# Antibody Fv design against a Rhodobacterales DUF1353 domain-containing protein

Target sequence: MALDTSWCIKGGSRGYVTTRTVTWHLMWKTSPFVLTIPPGREFESSVPRVLQWIWSPDDPYYLKAALIHDTLLENGSRAFEADAQWRAAALSDHAPPLRTTIAFVAMWARRLGQSALGL

Starting Fv: VH: QVQLQESGAGLVKPSETLSLTCGVAGGSISDYYWSWIRQPPGKGLEWIGEINSSGSTNYNPSLKSRVTISVDTSKSQFSLKLSSVTAADTAVYYCAREDVNIEHKGGIDYWGQGTLVTVSS VL: DIQMTQSPSILSASVGDRVTITCRASQSIYKALAWYQQKPGKAPTLVIYDASTLHSGVPSRFSGTESGTEFTLTISSLQPDDFATYYCQQLFSDHLTFGQGTKLEIK

Predicted structure:
Amino acid sequence: MALDTSWCIKGGSRGYVTTRTVTWHLMWKTSPFVLTIPPGREFESSVPRVLQWIWSPDDPYYLKAALIHDTLLENGSRAFEADAQWRAAALSDHAPPLRTTIAFVAMWARRLGQSALGL
Amino acid sequence: QVQLQESGAGLVKPSETLSLTCGVAGGSISDYYWSWIRQPPGKGLEWIGEINSSGSTNYNPSLKSRVTISVDTSKSQFSLKLSSVTAADTAVYYCAREDVNIEHKGGIDYWGQGTLVTVSS
Amino acid sequence: DIQMTQSPSILSASVGDRVTITCRASQSIYKALAWYQQKPGKAPTLVIYDASTLHSGVPSRFSGTESGTEFTLTISSLQPDDFATYYCQQLFSDHLTFGQGTKLEIK
Repeated sequence: MALDTSWCIKGGSRGYVTTRTVTWHLMWKTSPFVLTIPPGREFESSVPRVLQWIWSPDDPYYLKAALIHDTLLENGSRAFEADAQWRAAALSDHAPPLRTTIAFVAMWARRLGQSALGL
Repeated sequence: QVQLQESGAGLVKPSETLSLTCGVAGGSISDYYWSWIRQPPGKGLEWIGEINSSGSTNYNPSLKSRVTISVDTSKSQFSLKLSSVTAADTAVYYCAREDVNIEHKGGIDYWGQGTLVTVSS
Repeated sequence: DIQMTQSPSILSASVGDRVTITCRASQSIYKALAWYQQKPGKAPTLVIYDASTLHSGVPSRFSGTESGTEFTLTISSLQPDDFATYYCQQLFSDHLTFGQGTKLEIK
């Protein structure tokens, strides 16, 4: 399946903006819990500097993951839940499975470290 | 060079279905949106809808109930059906390619030469 | 639904003139705006995309600018080949919308 990047462009104050409606089923492929993101949603793709050797914020395989992650956090979802959806969204765009899983584990390890330090 | 050519009946009776096919030559049908655009004689351009190679469509809301766009990647073709036509649907119909890009929207960079479809009783 | 309002509807000018055509979007479309040229009996051709980027083969006398929701197409020194109808188009939403067109006529 080819990577589809037609749904966003670079722009806006946060780096990217949607130009098509993006629909994401939470938890599993046909889940009734649906996140619908209209055109015009500004979002950012940010990667902590210590993790940028794993993947780049501009890597197209991870842009939908960044949109979903950013949207869930803005809607008040738990950070670990947003990370899990990040991984699912990246895999749905055929991101490399090993790299994506390493990135996901690194994200969780970083959050656990921050929690331990009261950050 | 990508070339687009519309084909189909140039005369359609009221209440029937307008059906057009666009052949795509000289390029891949993947990685683009493929559009139908019409222009009534002496009037402006009206976007009808678009489809990508996976079959995902967007339609002009004013036409959505009557429009079906489909793609056949094995034949490098996409098609338009517009049901329940009236004289208001008389127009030159263009098929076209929209260049989509994550960094910018490239616009409609290749157009067919257009085909006049007349709706007449 | 994004409306594109184009002005003027008809523009009369002479060879050598500097002409400007304006298109206003009903909301922000960022830089997702294209300009097309259409001669009678022909399909439109792409002139500018991304609001300001010239399409391949378009003469440098054409330029595009944007400010907020207002977009302009400028021809710095009008040539005989430039008399045509010009359309803007927004490419930001699920429903792509054209302006109503500007006919550029010889004075």

All structures and binding outcomes here were computed predictions, and none was measured in an experiment.

## CDR-L3 and the charged heavy-chain contacts

The first design changed L:phenylalanine 92 to leucine (H: and L: mark the antibody's heavy and light chains, each numbered sequentially; target residues have no prefix). The phenylalanine, in CDR-L3, lay against Val17, Thr19 and Gly40. The design was superior to the start by the score, and the change was kept. Leucine only grazed Thr18, Thr19, Pro39 and Gly40, while H:Lys105 gained contact with Thr19. Removing the ring may have let the neighboring loops settle closer.

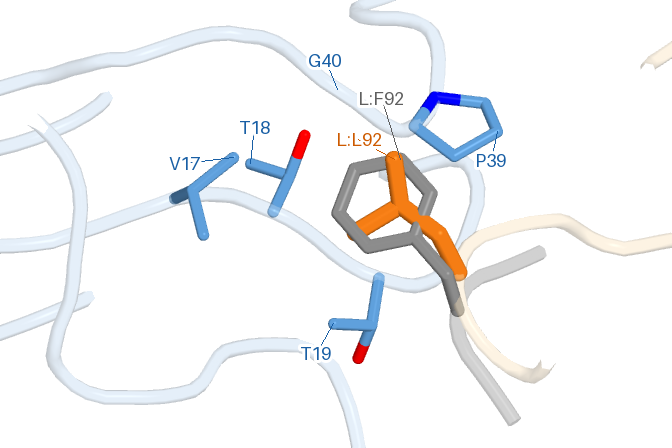
L:phenylalanine 92 (gray) to leucine (orange), with target residues Val17, Thr18, Thr19, Pro39 and Gly40 in blue. Here and below, any dashes link polar atoms that lie close in one sampled model; the discussion ignores those that don't recur across predictions.

Next came H:glutamate 50 to tyrosine in CDR-H2 and H:glutamate 103 to tryptophan in CDR-H3. These glutamates had formed salt bridges with Arg20 and Lys10, respectively. By the score, the pair was far inferior to the best design so far and was dropped. The complex could not be modelled reliably. Replacing two complementary charges with bulky rings probably hurt, though their effects could not be separated.

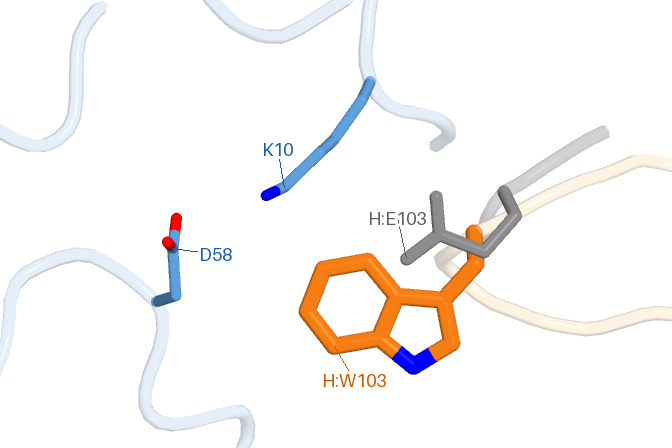
H:glutamate 103 to tryptophan, with Lys10 and Asp58.

H:lysine 105 to arginine in CDR-H3 was combined with L:alanine 32 to valine in CDR-L1. The lysine had rested on Ile9 and Thr19, near the similarly charged Arg20; the alanine had no consistent contact. This combination proved superior by the score and became the best design so far. Arginine kept the same neighbors and added a hydrogen bond to the Thr19 backbone, while valine brushed Ile9. Either addition could have helped.

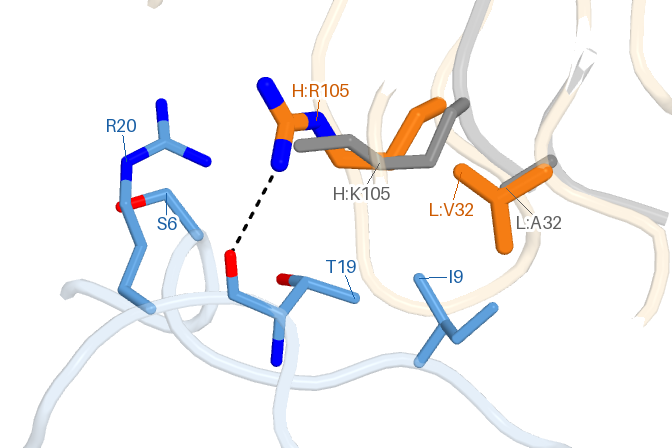
H:lysine 105 to arginine and L:alanine 32 to valine, with Ser6, Ile9, Thr19 and Arg20.

## The light-chain loops and the heavy-chain rim

Changing L:serine 93 to phenylalanine replaced a CDR-L3 residue that lightly touched Thr19 and Pro39. The result was far inferior by the score, so serine stayed. The ring pressed against Pro39, and H:Arg105 lost its packing against Thr19, suggesting that bulk here disturbed the adjoining contacts.

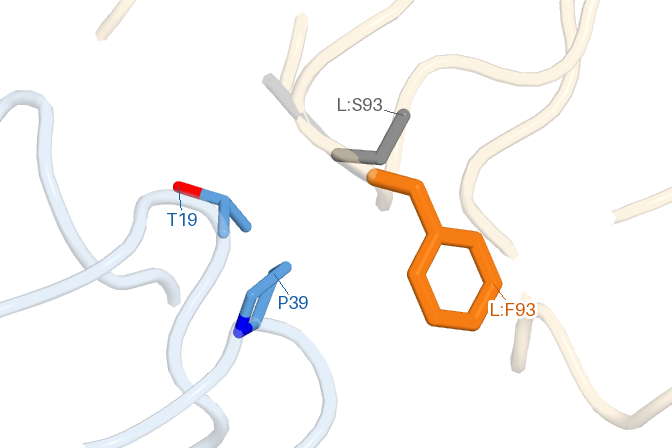
L:serine 93 to phenylalanine, with Thr19 and Pro39.

Another design paired H:asparagine 52 to glutamate in CDR-H2 with L:tyrosine 30 to arginine in CDR-L1. The asparagine had just reached Asp4; the tyrosine had covered Gly12, Val17 and Glu42, hydrogen bonding to the last. Far inferior by the score, this design was discarded. No dependable binding geometry emerged. Glutamate may have repelled Asp4, or arginine may have been a poor substitute for a flat ring.

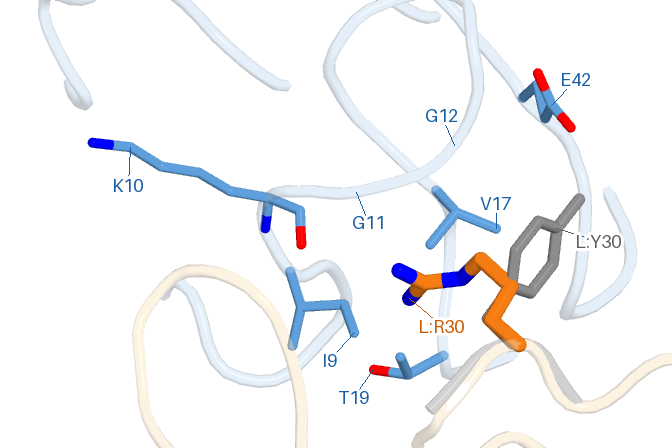
L:tyrosine 30 to arginine, overlaid on the earlier pose, with target residues including Gly12, Val17 and Glu42.

H:aspartate 31 to glycine in CDR-H1 accompanied a reversal, L:leucine 92 to phenylalanine. The aspartate had skimmed Ala2, and the leucine by now sat against Thr19 and Gly40. The design was inferior by the score, and neither change was retained. Glycine made no lasting contact, phenylalanine reached Val17 as well as Thr19 and Gly40, and L:Asp94 gained contact with Arg20. These added contacts did not explain the decline, although it agreed with the earlier preference for leucine.

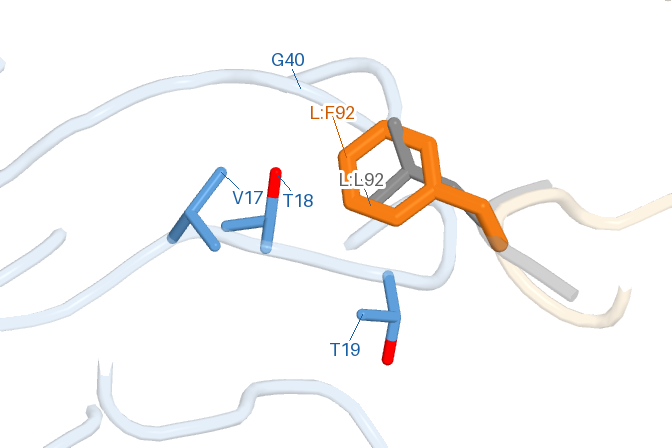
L:leucine 92 to phenylalanine, with Val17, Thr18, Thr19 and Gly40.

L:serine 93 to threonine added a methyl group where serine had brushed Thr19 and Pro39. It came out inferior by the score and was set aside. Like phenylalanine, threonine made fuller contact with Pro39, so this position appeared to have little room for anything larger than serine.

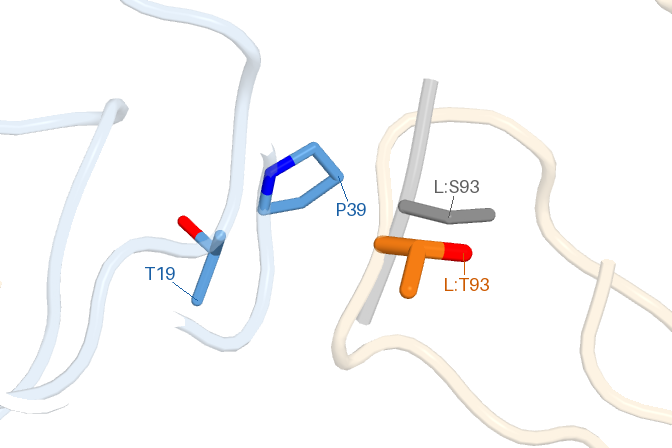
L:serine 93 to threonine, with Thr19 and Pro39.

## Around Arg20

H:tyrosine 33 to tryptophan in CDR-H1 was tried with H:glutamate 98 to glutamine in CDR-H3. The tyrosine had hydrogen bonded to Ser6 and leaned on Ser6 and Arg20; the glutamate at this stage only grazed Arg20. The score was essentially unchanged, and the best design so far stood. Tryptophan reproduced the tyrosine's contacts, and glutamine hydrogen bonded to Arg20, so both plausibly served as near equivalents.

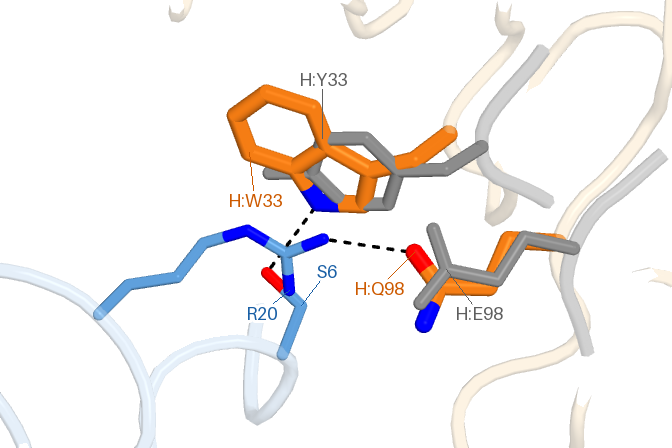
H:tyrosine 33 to tryptophan and H:glutamate 98 to glutamine, with Ser6 and Arg20.

The next changes were H:asparagine 58 to tyrosine in CDR-H2 and L:leucine 92 to asparagine. H:Asn58 had made faint contact with Arg20, while the leucine lay against Thr19 and Gly40. By the score the pair was inferior, and it was not kept. Tyrosine settled against Arg20 and H:Asn52 gained a hydrogen bond to Asp4, but L:Asn92 only skimmed Thr18, Thr19, Pro39 and Gly40. Lost nonpolar packing may have outweighed the gains.

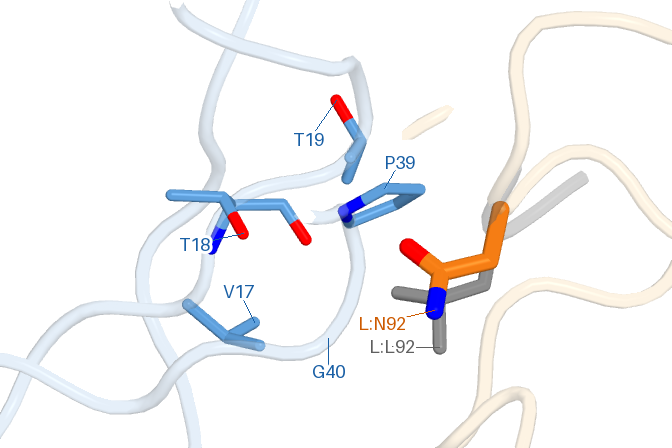
L:leucine 92 to asparagine, with Val17, Thr18, Thr19, Pro39 and Gly40.

## CDR-H3 and CDR-L3

H:isoleucine 102 to histidine was coupled with L:leucine 92 to serine. The isoleucine had nestled among Thr5, Cys8, Ile9 and Tyr16, its backbone hydrogen bonded to that of Lys10; the leucine had met Thr19 and Gly40. This design was far inferior by the score and was abandoned. Its placement on the target was too uncertain to assign contacts. Both changes made nonpolar side chains polar, and either could have spoiled the fit.

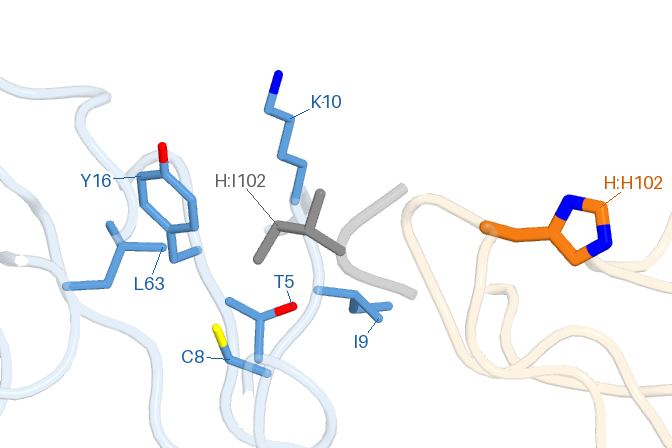
H:isoleucine 102 to histidine, overlaid on the earlier pose, with Thr5, Cys8, Ile9, Lys10, Tyr16 and Leu63.

H:isoleucine 102 to threonine altered the same cluster, alongside L:serine 93 to glycine at the edge of Thr19 and Pro39. The design scored about level with the best design so far and was not adopted. Threonine retained only the Thr5 contact, and H:Glu103 lost its packing and salt bridge with Lys10. Glycine formed a backbone-to-backbone hydrogen bond with Thr19, which may have offset those losses.

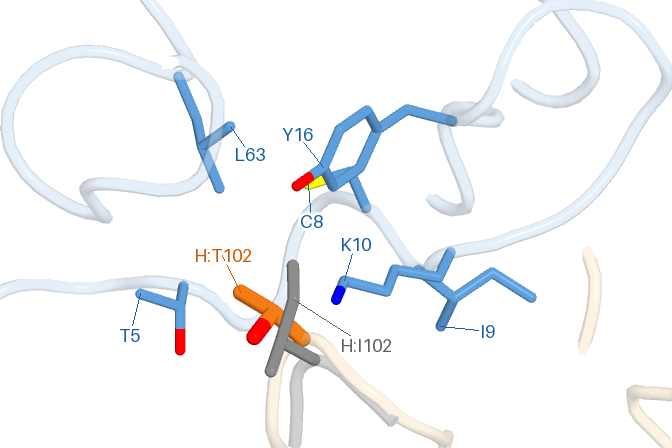
H:isoleucine 102 to threonine, with Thr5, Cys8, Ile9, Lys10, Tyr16 and Leu63.

H:arginine 105 to asparagine came with L:aspartate 94 to methionine. The arginine had contacted Ile9 and Thr19, bonding to the latter's backbone, and the aspartate had hydrogen bonded to Thr21's side chain and backbone. The outcome was far inferior by the score, and both changes were dropped. The prediction gave no trustworthy arrangement. Asparagine probably lacked arginine's reach, and methionine could hardly replace the aspartate's hydrogen bonds; either might have been responsible.

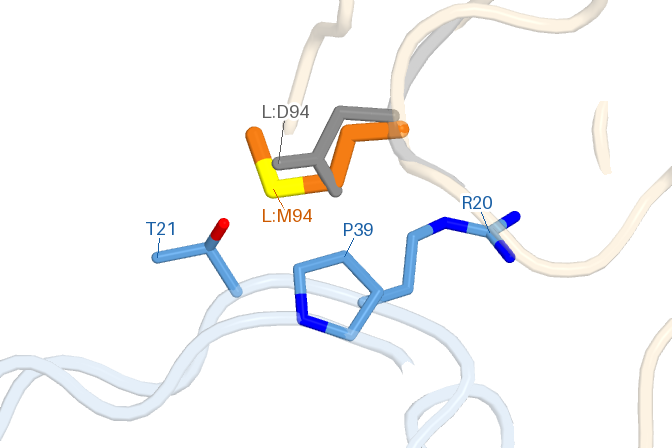
L:aspartate 94 to methionine, overlaid on the earlier pose, with Arg20, Thr21 and Pro39.

H:glutamate 103 to aspartate shortened a side chain that lay along Lys10 and formed a salt bridge with it. The score hardly moved, and glutamate was retained. Aspartate preserved the bridge without the packing, suggesting that charge mattered more than length.

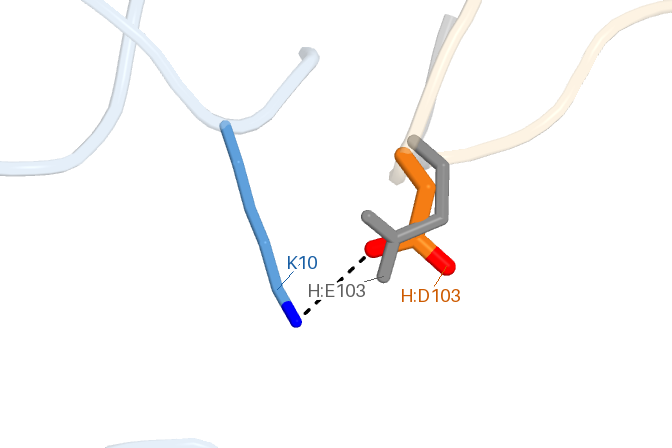
H:glutamate 103 to aspartate, with Lys10.

## The Asp4 and Glu42 contacts

H:asparagine 52 to lysine was paired with L:tyrosine 30 to phenylalanine. The asparagine had lightly touched Asp4, and the tyrosine had covered Gly12, Val17 and Glu42, with a hydrogen bond to Glu42. Superior by the score, this became the best design so far. Lysine formed a salt bridge with Asp4, while phenylalanine lost the hydrogen bond but kept the packing and added Gly40. Elsewhere, H:Arg105 bonded to the Cys8 backbone and L:Leu92 reached Val17. The new charge pair was a plausible contributor, though neither change was tested alone.

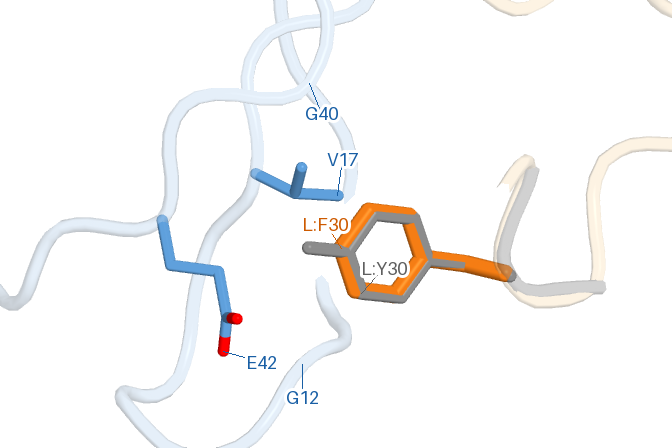
L:tyrosine 30 to phenylalanine, with Gly12, Val17, Gly40 and Glu42.

## The whole interface

That design was the best overall, carrying H:Lys52, H:Arg105, L:Phe30, L:Val32 and L:Leu92. It was far superior to the start by the score, and its interface was predicted with moderate confidence.

Final Fv: VH: QVQLQESGAGLVKPSETLSLTCGVAGGSISDYYWSWIRQPPGKGLEWIGEIKSSGSTNYNPSLKSRVTISVDTSKSQFSLKLSSVTAADTAVYYCAREDVNIEHRGGIDYWGQGTLVTVSS VL: DIQMTQSPSILSASVGDRVTITCRASQSIFKVLAWYQQKPGKAPTLVIYDASTLHSGVPSRFSGTESGTEFTLTISSLQPDDFATYYCQQLLSDHLTFGQGTKLEIK

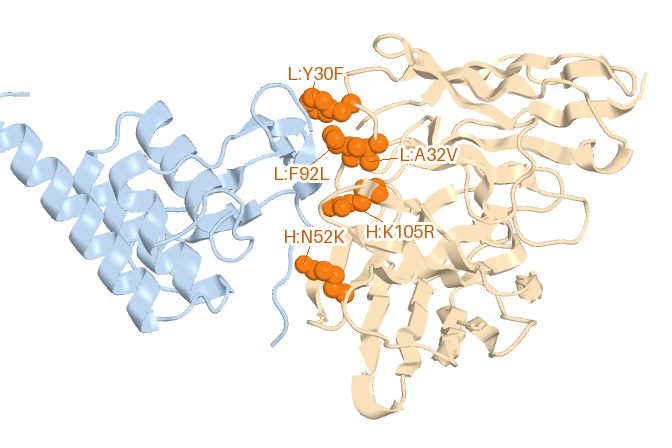
The final complex, with the target pale blue, the antibody pale orange and side chains that differ from the start as orange spheres.

The predictions favored complementary charges: acids at H:50 and H:103 facing Arg20 and Lys10, and lysine at H:52 facing Asp4. H:Glu98 also paired with Arg20, though glutamine appeared tolerable. For packing, they favored aromatic rings at H:33 and L:30, leucine at L:92 and isoleucine at H:102, where threonine was tolerated alongside L:Gly93. H:Arg105 and L:Asp94 supplied hydrogen bonds to the target's backbone and side chains.

The predictions disfavored enlarging L:Ser93 or placing phenylalanine at L:92. With less certainty, because the changes came in pairs, they also argued against rings replacing the acids at H:50 and H:103, glutamate at H:52, histidine at H:102, a short side chain at H:105, arginine at L:30, polar residues at L:92 and methionine at L:94.